Target, a sulfotransferase domain-containing protein from an unclassified Synechococcus: MMQKTTLPKVFVIGHHKIATRSIHQLFKVDGYKSIHWKGGRIAETMLKNMRMSQPLLKGIESACVYSDMEYLHDDGEFFYGHRLFPILDLQYPGSIFIFNTRNLDSWIKSQLAHKSKKSGLYVRRIRKGLKTIYPGRKIKNRDVIKMWRRTWQQHEDEVNRYFSGKSNLLRVNIESVESKKQLISSLRTFGYELTSDDLPYVGATPKKRKISSRHGKSAD

Starting nanobody (VHH): QVQLQESGGGLVQAGGSLRLSCAASGFTFSSYLMGWYRQAPGKEREFVAWILNPTYTEYADSVKGRFTISRDNAKNTVYLQMNSLKPEDTAVYYCAREPILSIFDPTYWGQGTQVTVSS

A model of the two together, with the target as the first chain:
């Protein structure tokens, strides 16, 4: 058990696009050092450390909260660092894990719709990576959807089995107001002084706010 | 072209030991996670262990403490040392090249080697 003067690390281990940014902001608004994705830098650091036989978080251990540990490498290699939760638990004893979930069909729709100005559709990048791994196979969106469904179930099963009988997993269904309130209440019992009673809303506005709503630079 | 060849299977009494080997070629061996899977008759293939290096390994709960995965990058070979074998370990054992923590199943498998544990 961690001493009172040292807060437990927190790992968000649900899939990306399940309110990981809202969970990150929950901690950040109260001044806790939380890192989220960082352009794949978290995942990339974990993978580099693995290859060098170093602790997963070497070089980034000063943060309290870690979320969205995903990286899609240009050569088609995918890295989902959140699946390394058993190793994180071993290497960082006393850590708390947040298993964030949502409706699977809605998540798949969100994944299929996801795009960026730089990279275009996320599902297209996944198919491109798969063609590198499986040369000569035609990879269609339905193949990606099948893999997402199976990986979703596999991860949930692994989390359930690993944390059976343990007290350091916090579950949250991000589509349930009560579940989100319970998450925050539970985090407080571990010493996090959180001022919010709900997850901050970050969902429908993924980019910048409209300029007209900001009449010049503001301090907020 | 990726090639994986398992060897070392056989018949052994419960409580005994076997060491499986998998010779790999056609790719940069040291860059990939290597794994072992097994398939008992009438059952789906199941995960046994993976290794990147001695610091980073993982085992199925059913084999922890009894099986040890290792690799020799100079020989392009991955091993599975199986101790304290039980009849429920009876299966065809497959070597696999794993994408590191991918959402995908391995696509490169060996031909398999039979392990039979008699009671």
């Amino acid at each position: 058990m961690m001493q009172k003067t040292t807060l437990p690390k927190v790992f968000v281990i649900g899939h990306h696009k399940i309110a990981t940014r809202s969970i990150h902001q929950l901690f950040k608004v109260d001044g806790y050092k939380s890192i989220h994705w960082k352009g794949g830098r978290i995942a990339e650091t974990m993978l580099k450390n693995m290859r060098m036989s170093q602790p997963l978080l070497k070089g980034i251990e000063s943060a309290c909260v870690y979320s969205d540990m995903e990286y899609l490498h240009d050569d088609g290699e995918f890295f989902y660092g959140h699946r390394l939760f058993p190793i994180l638990d071993l290497q960082y004893p006393g850590s708390i894990f947040i298993f964030n979930t949502r409706n699977l069909d809605s998540w798949i729709k969100s994944q299929l719709a996801h795009k960026s100005k730089k990279s275009g559709l996320y599902v297209r990048r996944i198919r491109k990576g798969l063609k590198t791994i499986y040369p000569g196979r035609k990879i269609k969106n339905r193949d990606v959807i099948k893999m997402w469904r199976r990986t979703w179930q596999q991860h949930e099963d692994e989390v359930n089995r690993y944390f059976s009988g343990k007290s350091n997993l916090l579950r949250v269904n991000i589509e349930s107001v009560e579940s989100k309130k319970q998450l925050i209440s539970s985090l407080r019992t571990f010493g996090y002084e959180l001022t919010s009673d709900d997850l901050p809303y970050v969902g429908a506005t993924p980019k910048k706010r409209k300029i007209s709503s900001r009449h010049g630079k503001s301090a907020d | 072209q990726v090639q994986l060849q398992e060897s070392g299977g056989g018949l052994v009494q419960a409580g005994g030991s076997l060491r499986l080997s998998c010779a790999a070629s056609g790719f940069t061996f040291s860059s990939y996670l290597m794994g072992w899977y097994r398939q008992a008759p009438g059952k789906e293939r199941e995960f046994v262990a993976w290794i990147l290096n001695p610091t980073y390994t993982e085992y199925a709960d059913s084999v922890k403490g009894r099986f040890t995965i290792s690799r020799d990058n100079a020989k392009n070979t991955v091993y599975l040392q199986m101790n304290s074998l039980k009849p429920e370990d009876t299966a065809v054992y497959y070597c696999a090249r794993e994408p590191i923590l991918s959402i995908f199943d391995p696509t490169y498998w060996g031909q398999g080697t039979q392990v039979t544990v008699s009671s």

The nanobody's CDR2 loop lies against target M50 to L56 and I87. CDR3 covers the target's aromatic strand, F78 to Y80, and reaches the helices bearing target L130 and M147.

Numbering is sequential along each chain, not by an antibody scheme, and residues belong to the binder unless marked as the target's. All structures and outcomes here are computed; none comes from an experiment. Each round is compared with the reference, the best design so far.

## Round 1: F104M

Can methionine stand in for this CDR3 phenylalanine?

Result: The variant ranks about the same, and the reference is kept.

F104 sits among target F78, L130, I133 and M147. Methionine keeps target L130 and M147 and trades the other two for target Y134. A flexible, sizeable hydrophobic side chain apparently serves this patch about as well as a ring.

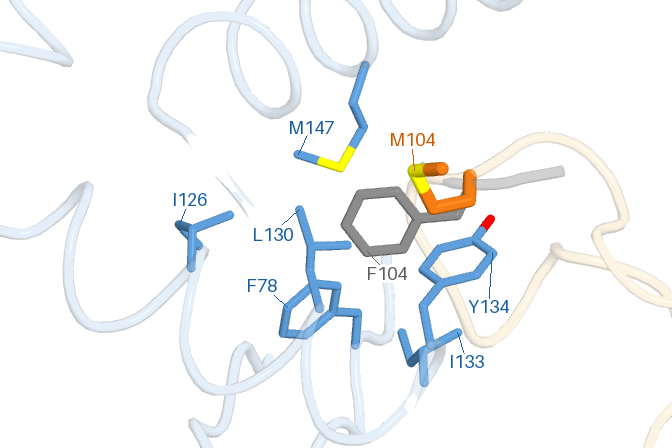
F104M, with the old side chain gray, the new one orange, and target residues including F78, L130 and M147 blue. Throughout, dashed lines are the polar contacts of just the one model drawn; the text goes by what most predictions agree on, which may be fewer bonds.

## Round 2: Y56F/L101Y

What follows from removing a hydroxyl in CDR2 and adding a ring in CDR3?

Result: Predicted binding is far weaker.

Y56 rests against target M50, S53, L56 and I87 and hydrogen-bonds to target Q91 and the backbone of target Q54 and L56. L101 touches target F79 and L84. The variant cannot be placed reliably, and either lost hydrogen bonding or added bulk could be responsible.

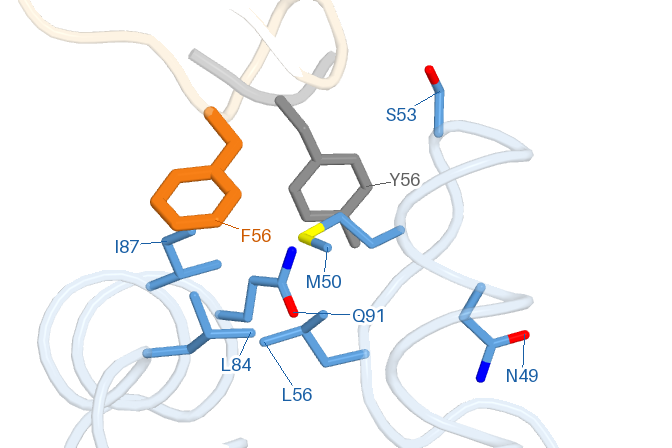
Y56F with target M50, L56, I87 and Q91.

## Round 3: E58Y/I100P

How does a CDR2 tyrosine fare alongside a CDR3 proline?

Result: The calculation strongly disfavors the pair.

In the reference, E58 grazes target P86 and I100 leans on target F79. The variant has no dependable binding geometry. Proline may distort CDR3 by restricting its backbone, but this round cannot separate the substitutions.

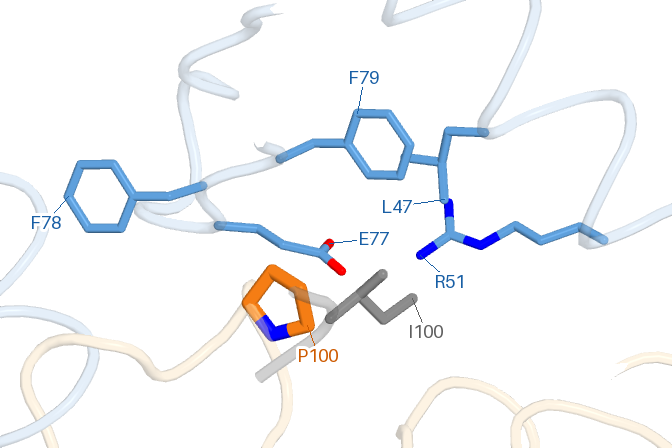
I100P, laid onto the earlier design's pose, with target E77, F78 and F79.

## Round 4: L52Y/Y56N

What if CDR2 gains a tyrosine at 52 and gives one up at 56?

Result: This design ranks far lower.

L52 contacts target M50 and R51 in the reference, while the variant's placement is uncertain. Asparagine is polar but probably too short to reproduce Y56's combination of packing and hydrogen bonding.

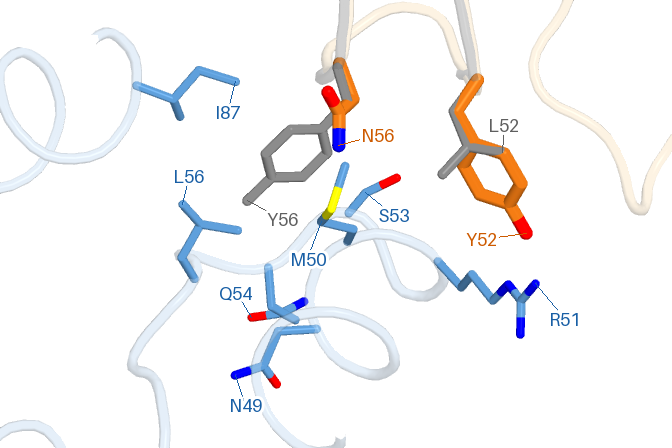
L52Y/Y56N, laid onto the earlier design's pose, with target M50, R51, L56 and I87.

## Round 5: L52F/I100V

How does the site respond to a larger hydrophobe at 52 and a smaller one at 100?

Result: The modelled interface deteriorates.

F52 meets the same partners as leucine, target M50 and R51. Position 100 switches from target F79 to target E77, and T107 leaves target Y134. Exchanging an aromatic neighbour for an acidic one may suit valine poorly, though F52 could share the cost.

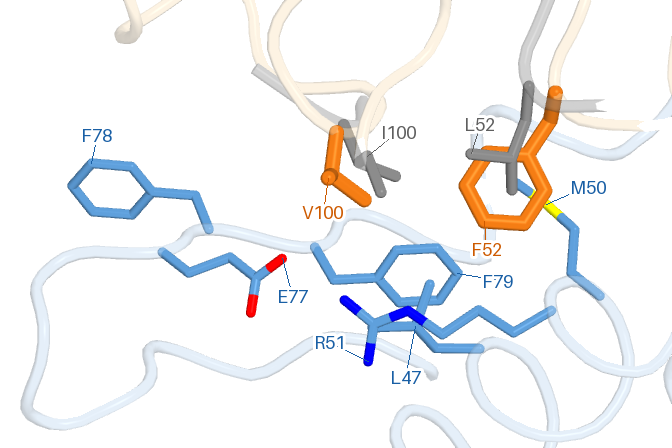
L52F/I100V with target M50, R51, E77 and F79.

## Round 6: E58Y

What does tyrosine at 58 do alone?

Result: It ranks higher, and E58Y enters the reference.

Where glutamate only brushed target P86, tyrosine packs against it, and W50 gains contact with target L84. An aromatic face plausibly suits proline's nonpolar ring better than a carboxylate does. This also points to I100P as the problem in round 3.

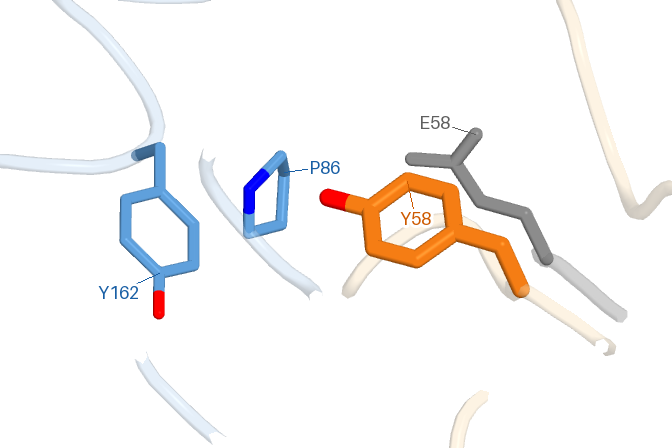
E58Y with target P86 and Y162.

## Round 7: T55R

What happens when a long, positive side chain replaces this CDR2 threonine?

Result: Predicted binding is much weaker.

T55 rests on target S53, which arginine hardly reaches. The binder shifts and gains some contacts, but W50 loses target L84, L52 loses target R51, and Y56 loses its hydrogen bond to the target L56 backbone. The cost seems to lie in unseating CDR2.

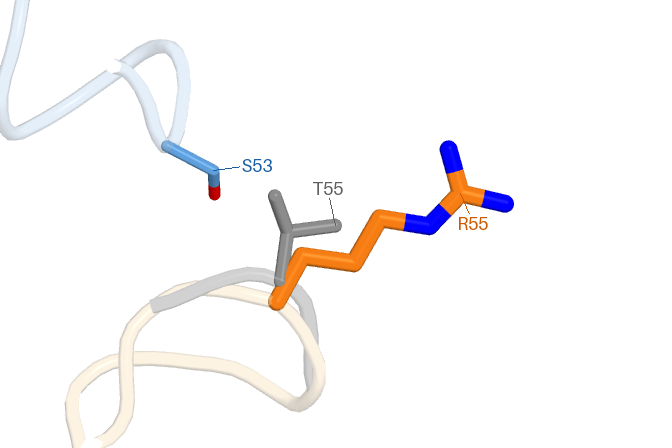
T55R with target S53, the old binder laid onto the new pose.

## Round 8: W50Y/L52Y

How do two more tyrosines affect CDR2?

Result: The pair is disfavored by the calculation.

As the binder shifts, position 50 moves from target M50 and L84 to target P86 and I87. Y52 keeps target M50 but not target R51. New contacts form outside CDR2, yet N53 and Y56 each lose a hydrogen bond to the target backbone. Tryptophan's larger ring may help seat the loop, although its role is not isolated.

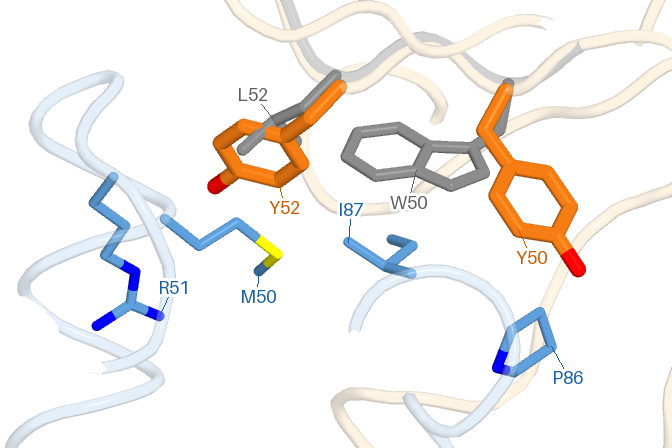
W50Y/L52Y with target M50, R51, P86 and I87, the old binder laid onto the new pose.

## Round 9: S31T/Y56T

What comes of placing threonine in both CDR1 and CDR2?

Result: The variant ranks far below the reference.

No reliable bound arrangement emerges. S31 only skims target R51, whereas Y56 has many partners, so losing the tyrosine is the likelier cause.

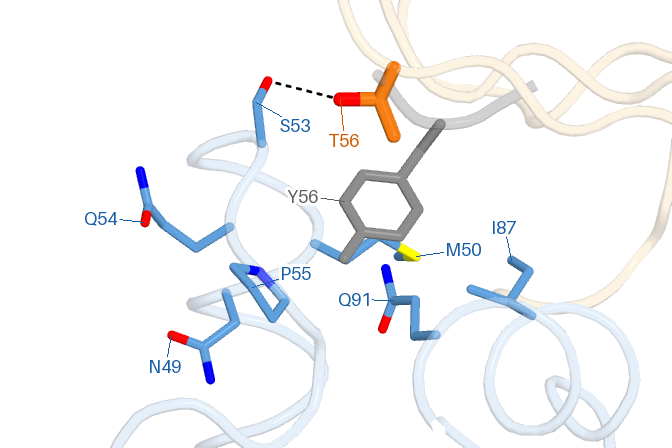
Y56T with target M50, Q54, I87 and Q91.

## Round 10: L52Y/S102N

How does tyrosine at 52 combine with asparagine in CDR3?

Result: The modelled interface improves, and both substitutions are carried forward.

Y52 retains target M50 and R51. S102's backbone hydrogen bond to target R83 gives way to a bond from N102 to the target G76 backbone. I103 now packs against target F78 and pairs with its backbone, and Y58 reaches target Y162. Closer engagement of the strand may outweigh the losses, which include D105's salt bridge to target R150. Neither substitution can be credited alone.

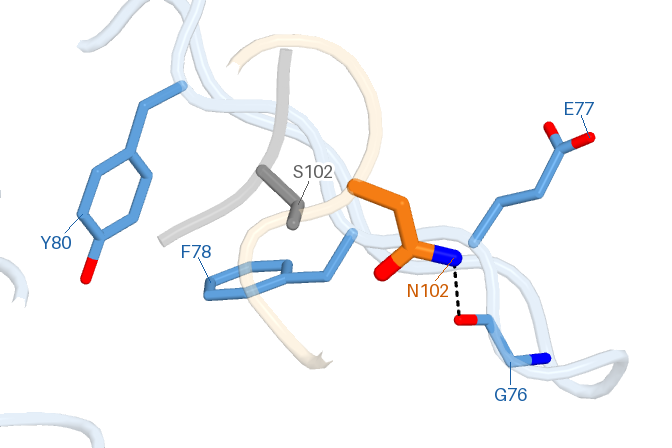
S102N with target G76, E77, F78 and Y80.

## Round 11: Y56W/P106K

What is the effect of a larger ring at 56 and a lysine in CDR3?

Result: The calculation heavily disfavors this variant.

W56 still contacts target M50, L56 and I87 but makes none of tyrosine's hydrogen bonds, and N53 loses its bond to target M50. P106 lightly touched target Y134 and R150, while lysine finds no lasting partner. Packing alone seems insufficient at 56, though removing proline may also loosen CDR3.

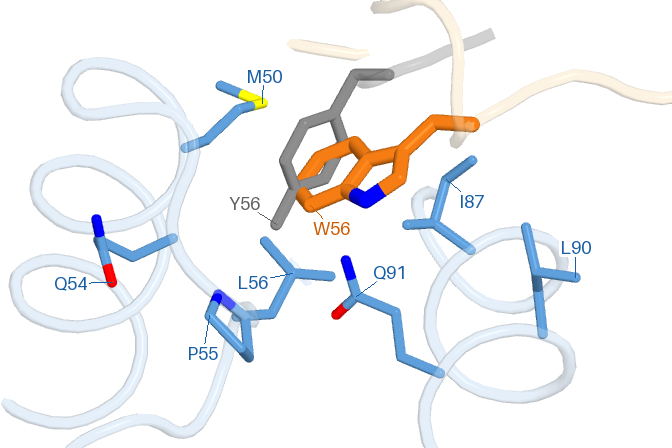
Y56W with target M50, L56, I87 and Q91.

## Round 12: Y56N/I103P

How does asparagine at 56 fare with proline at 103?

Result: The modelled interface deteriorates sharply.

The binder shifts, and N56 is left with a glancing contact to target Q91. P103 still touches target F78 and Y80, but the backbone pairing with target F78 disappears, possibly because proline has no amide hydrogen. Both losses may contribute.

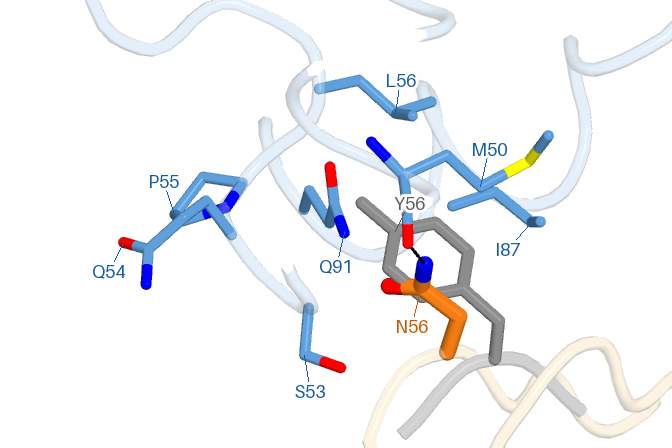
Y56N with target M50, L56, I87 and Q91.

## Round 13: L33I/T55R

What does arginine at 55 do alongside isoleucine in CDR1?

Result: Predicted binding is stronger, and this becomes the reference.

I33 settles against target M50, which leucine only grazed. T55 had little contact with target S53 in the preceding reference; R55 hydrogen-bonds to that residue's backbone and lies along target S53 and Q54. Two other contacts with target S53 are lost. The contrast with round 7 suggests that arginine depends on its surroundings, whether I33, the round 10 substitutions or both.

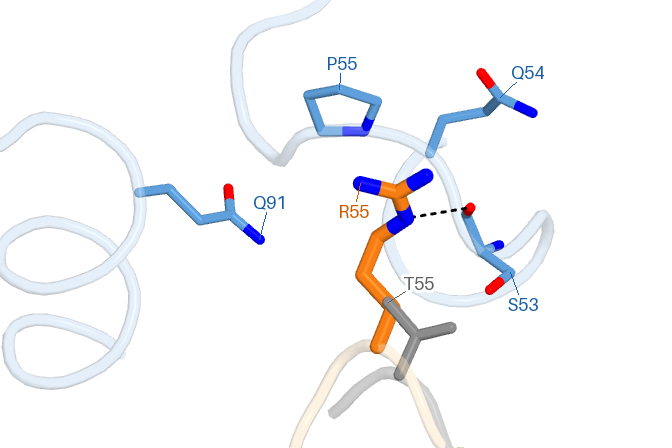
T55R with target S53, Q54, P55 and Q91.

## Round 14: N53D/I103Y

What follows from an acid at 53 and an aromatic ring at 103?

Result: The design ranks much lower.

D53 hydrogen-bonds to target S53 instead of the target M50 backbone. Y103 spreads over target Y80, R83, T151 and Q154 but gives up both packing and backbone pairing with target F78. Framework D61 also loses its salt bridge to target K166. The new contacts apparently cannot replace these interactions.

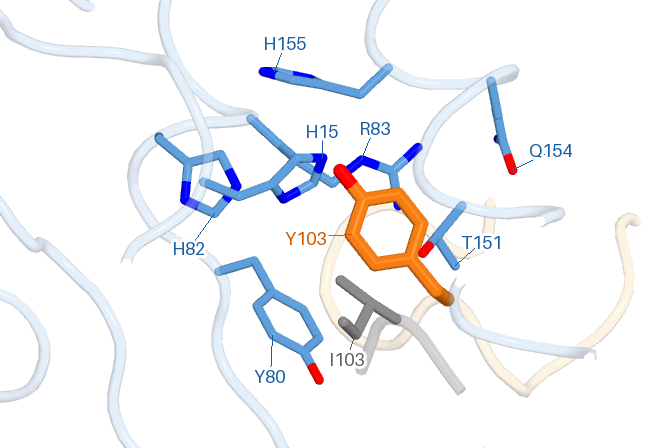
I103Y with target Y80, R83, T151 and Q154.

## Round 15: Y58M/F104L

Can nonaromatic hydrophobes replace the rings at 58 and 104?

Result: Predicted binding is weaker, so the reference stands.

M58 keeps target P86 but loses target Y162. L104 holds target F78, I126 and M147 but no longer reaches target L130 or W148. Reduced coverage at either position could explain the drop.

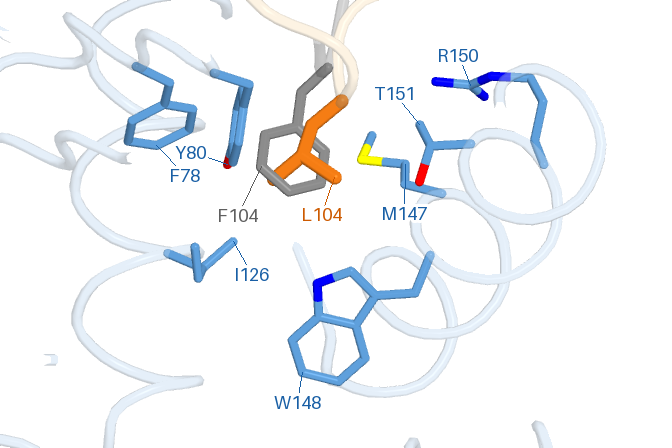
F104L with target F78, I126, M147 and W148.

## What the predictions favor

The best design comes from round 13, carries L33I/L52Y/T55R/E58Y/S102N and ranks far higher than the start, with a confidently modelled interface.

Its sequence: QVQLQESGGGLVQAGGSLRLSCAASGFTFSSYIMGWYRQAPGKEREFVAWIYNPRYTYYADSVKGRFTISRDNAKNTVYLQMNSLKPEDTAVYYCAREPILNIFDPTYWGQGTQVTVSS

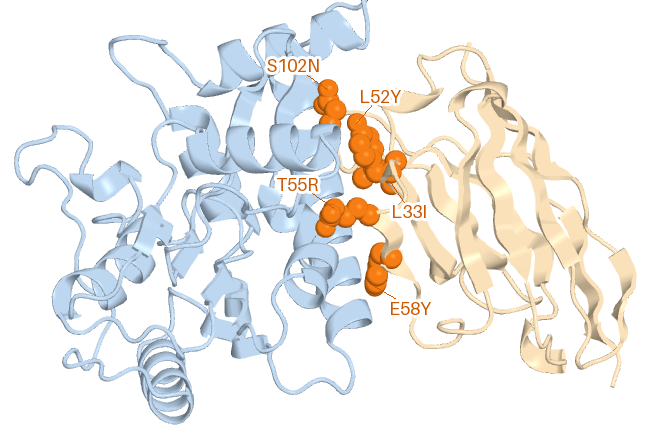
The final complex, with the target pale blue, the binder pale orange and side chains that differ from the start as orange spheres.

In CDR2, the predictions favor aromatic packing combined with hydrogen bonds to the target backbone. Y56 supplies both, and every variant replacing it ranks far lower, although each carries a second substitution. W50 and Y52, with I33 from CDR1, surround target M50, while N53 bonds to its backbone. Y58 covers target P86 and Y162 and is the only gain shown by a single substitution.

In CDR3, they favor hydrophobic side chains at 100 and 101, isoleucine at 103 with its backbone paired to target F78, and a large hydrophobe at 104, where methionine matches phenylalanine in the starting design.

The calculations argue against proline at 100 and, less directly, against replacing W50, N53 or I103. R55 and Y52 are favored only in certain combinations, so each should be judged together with the rest of the binder.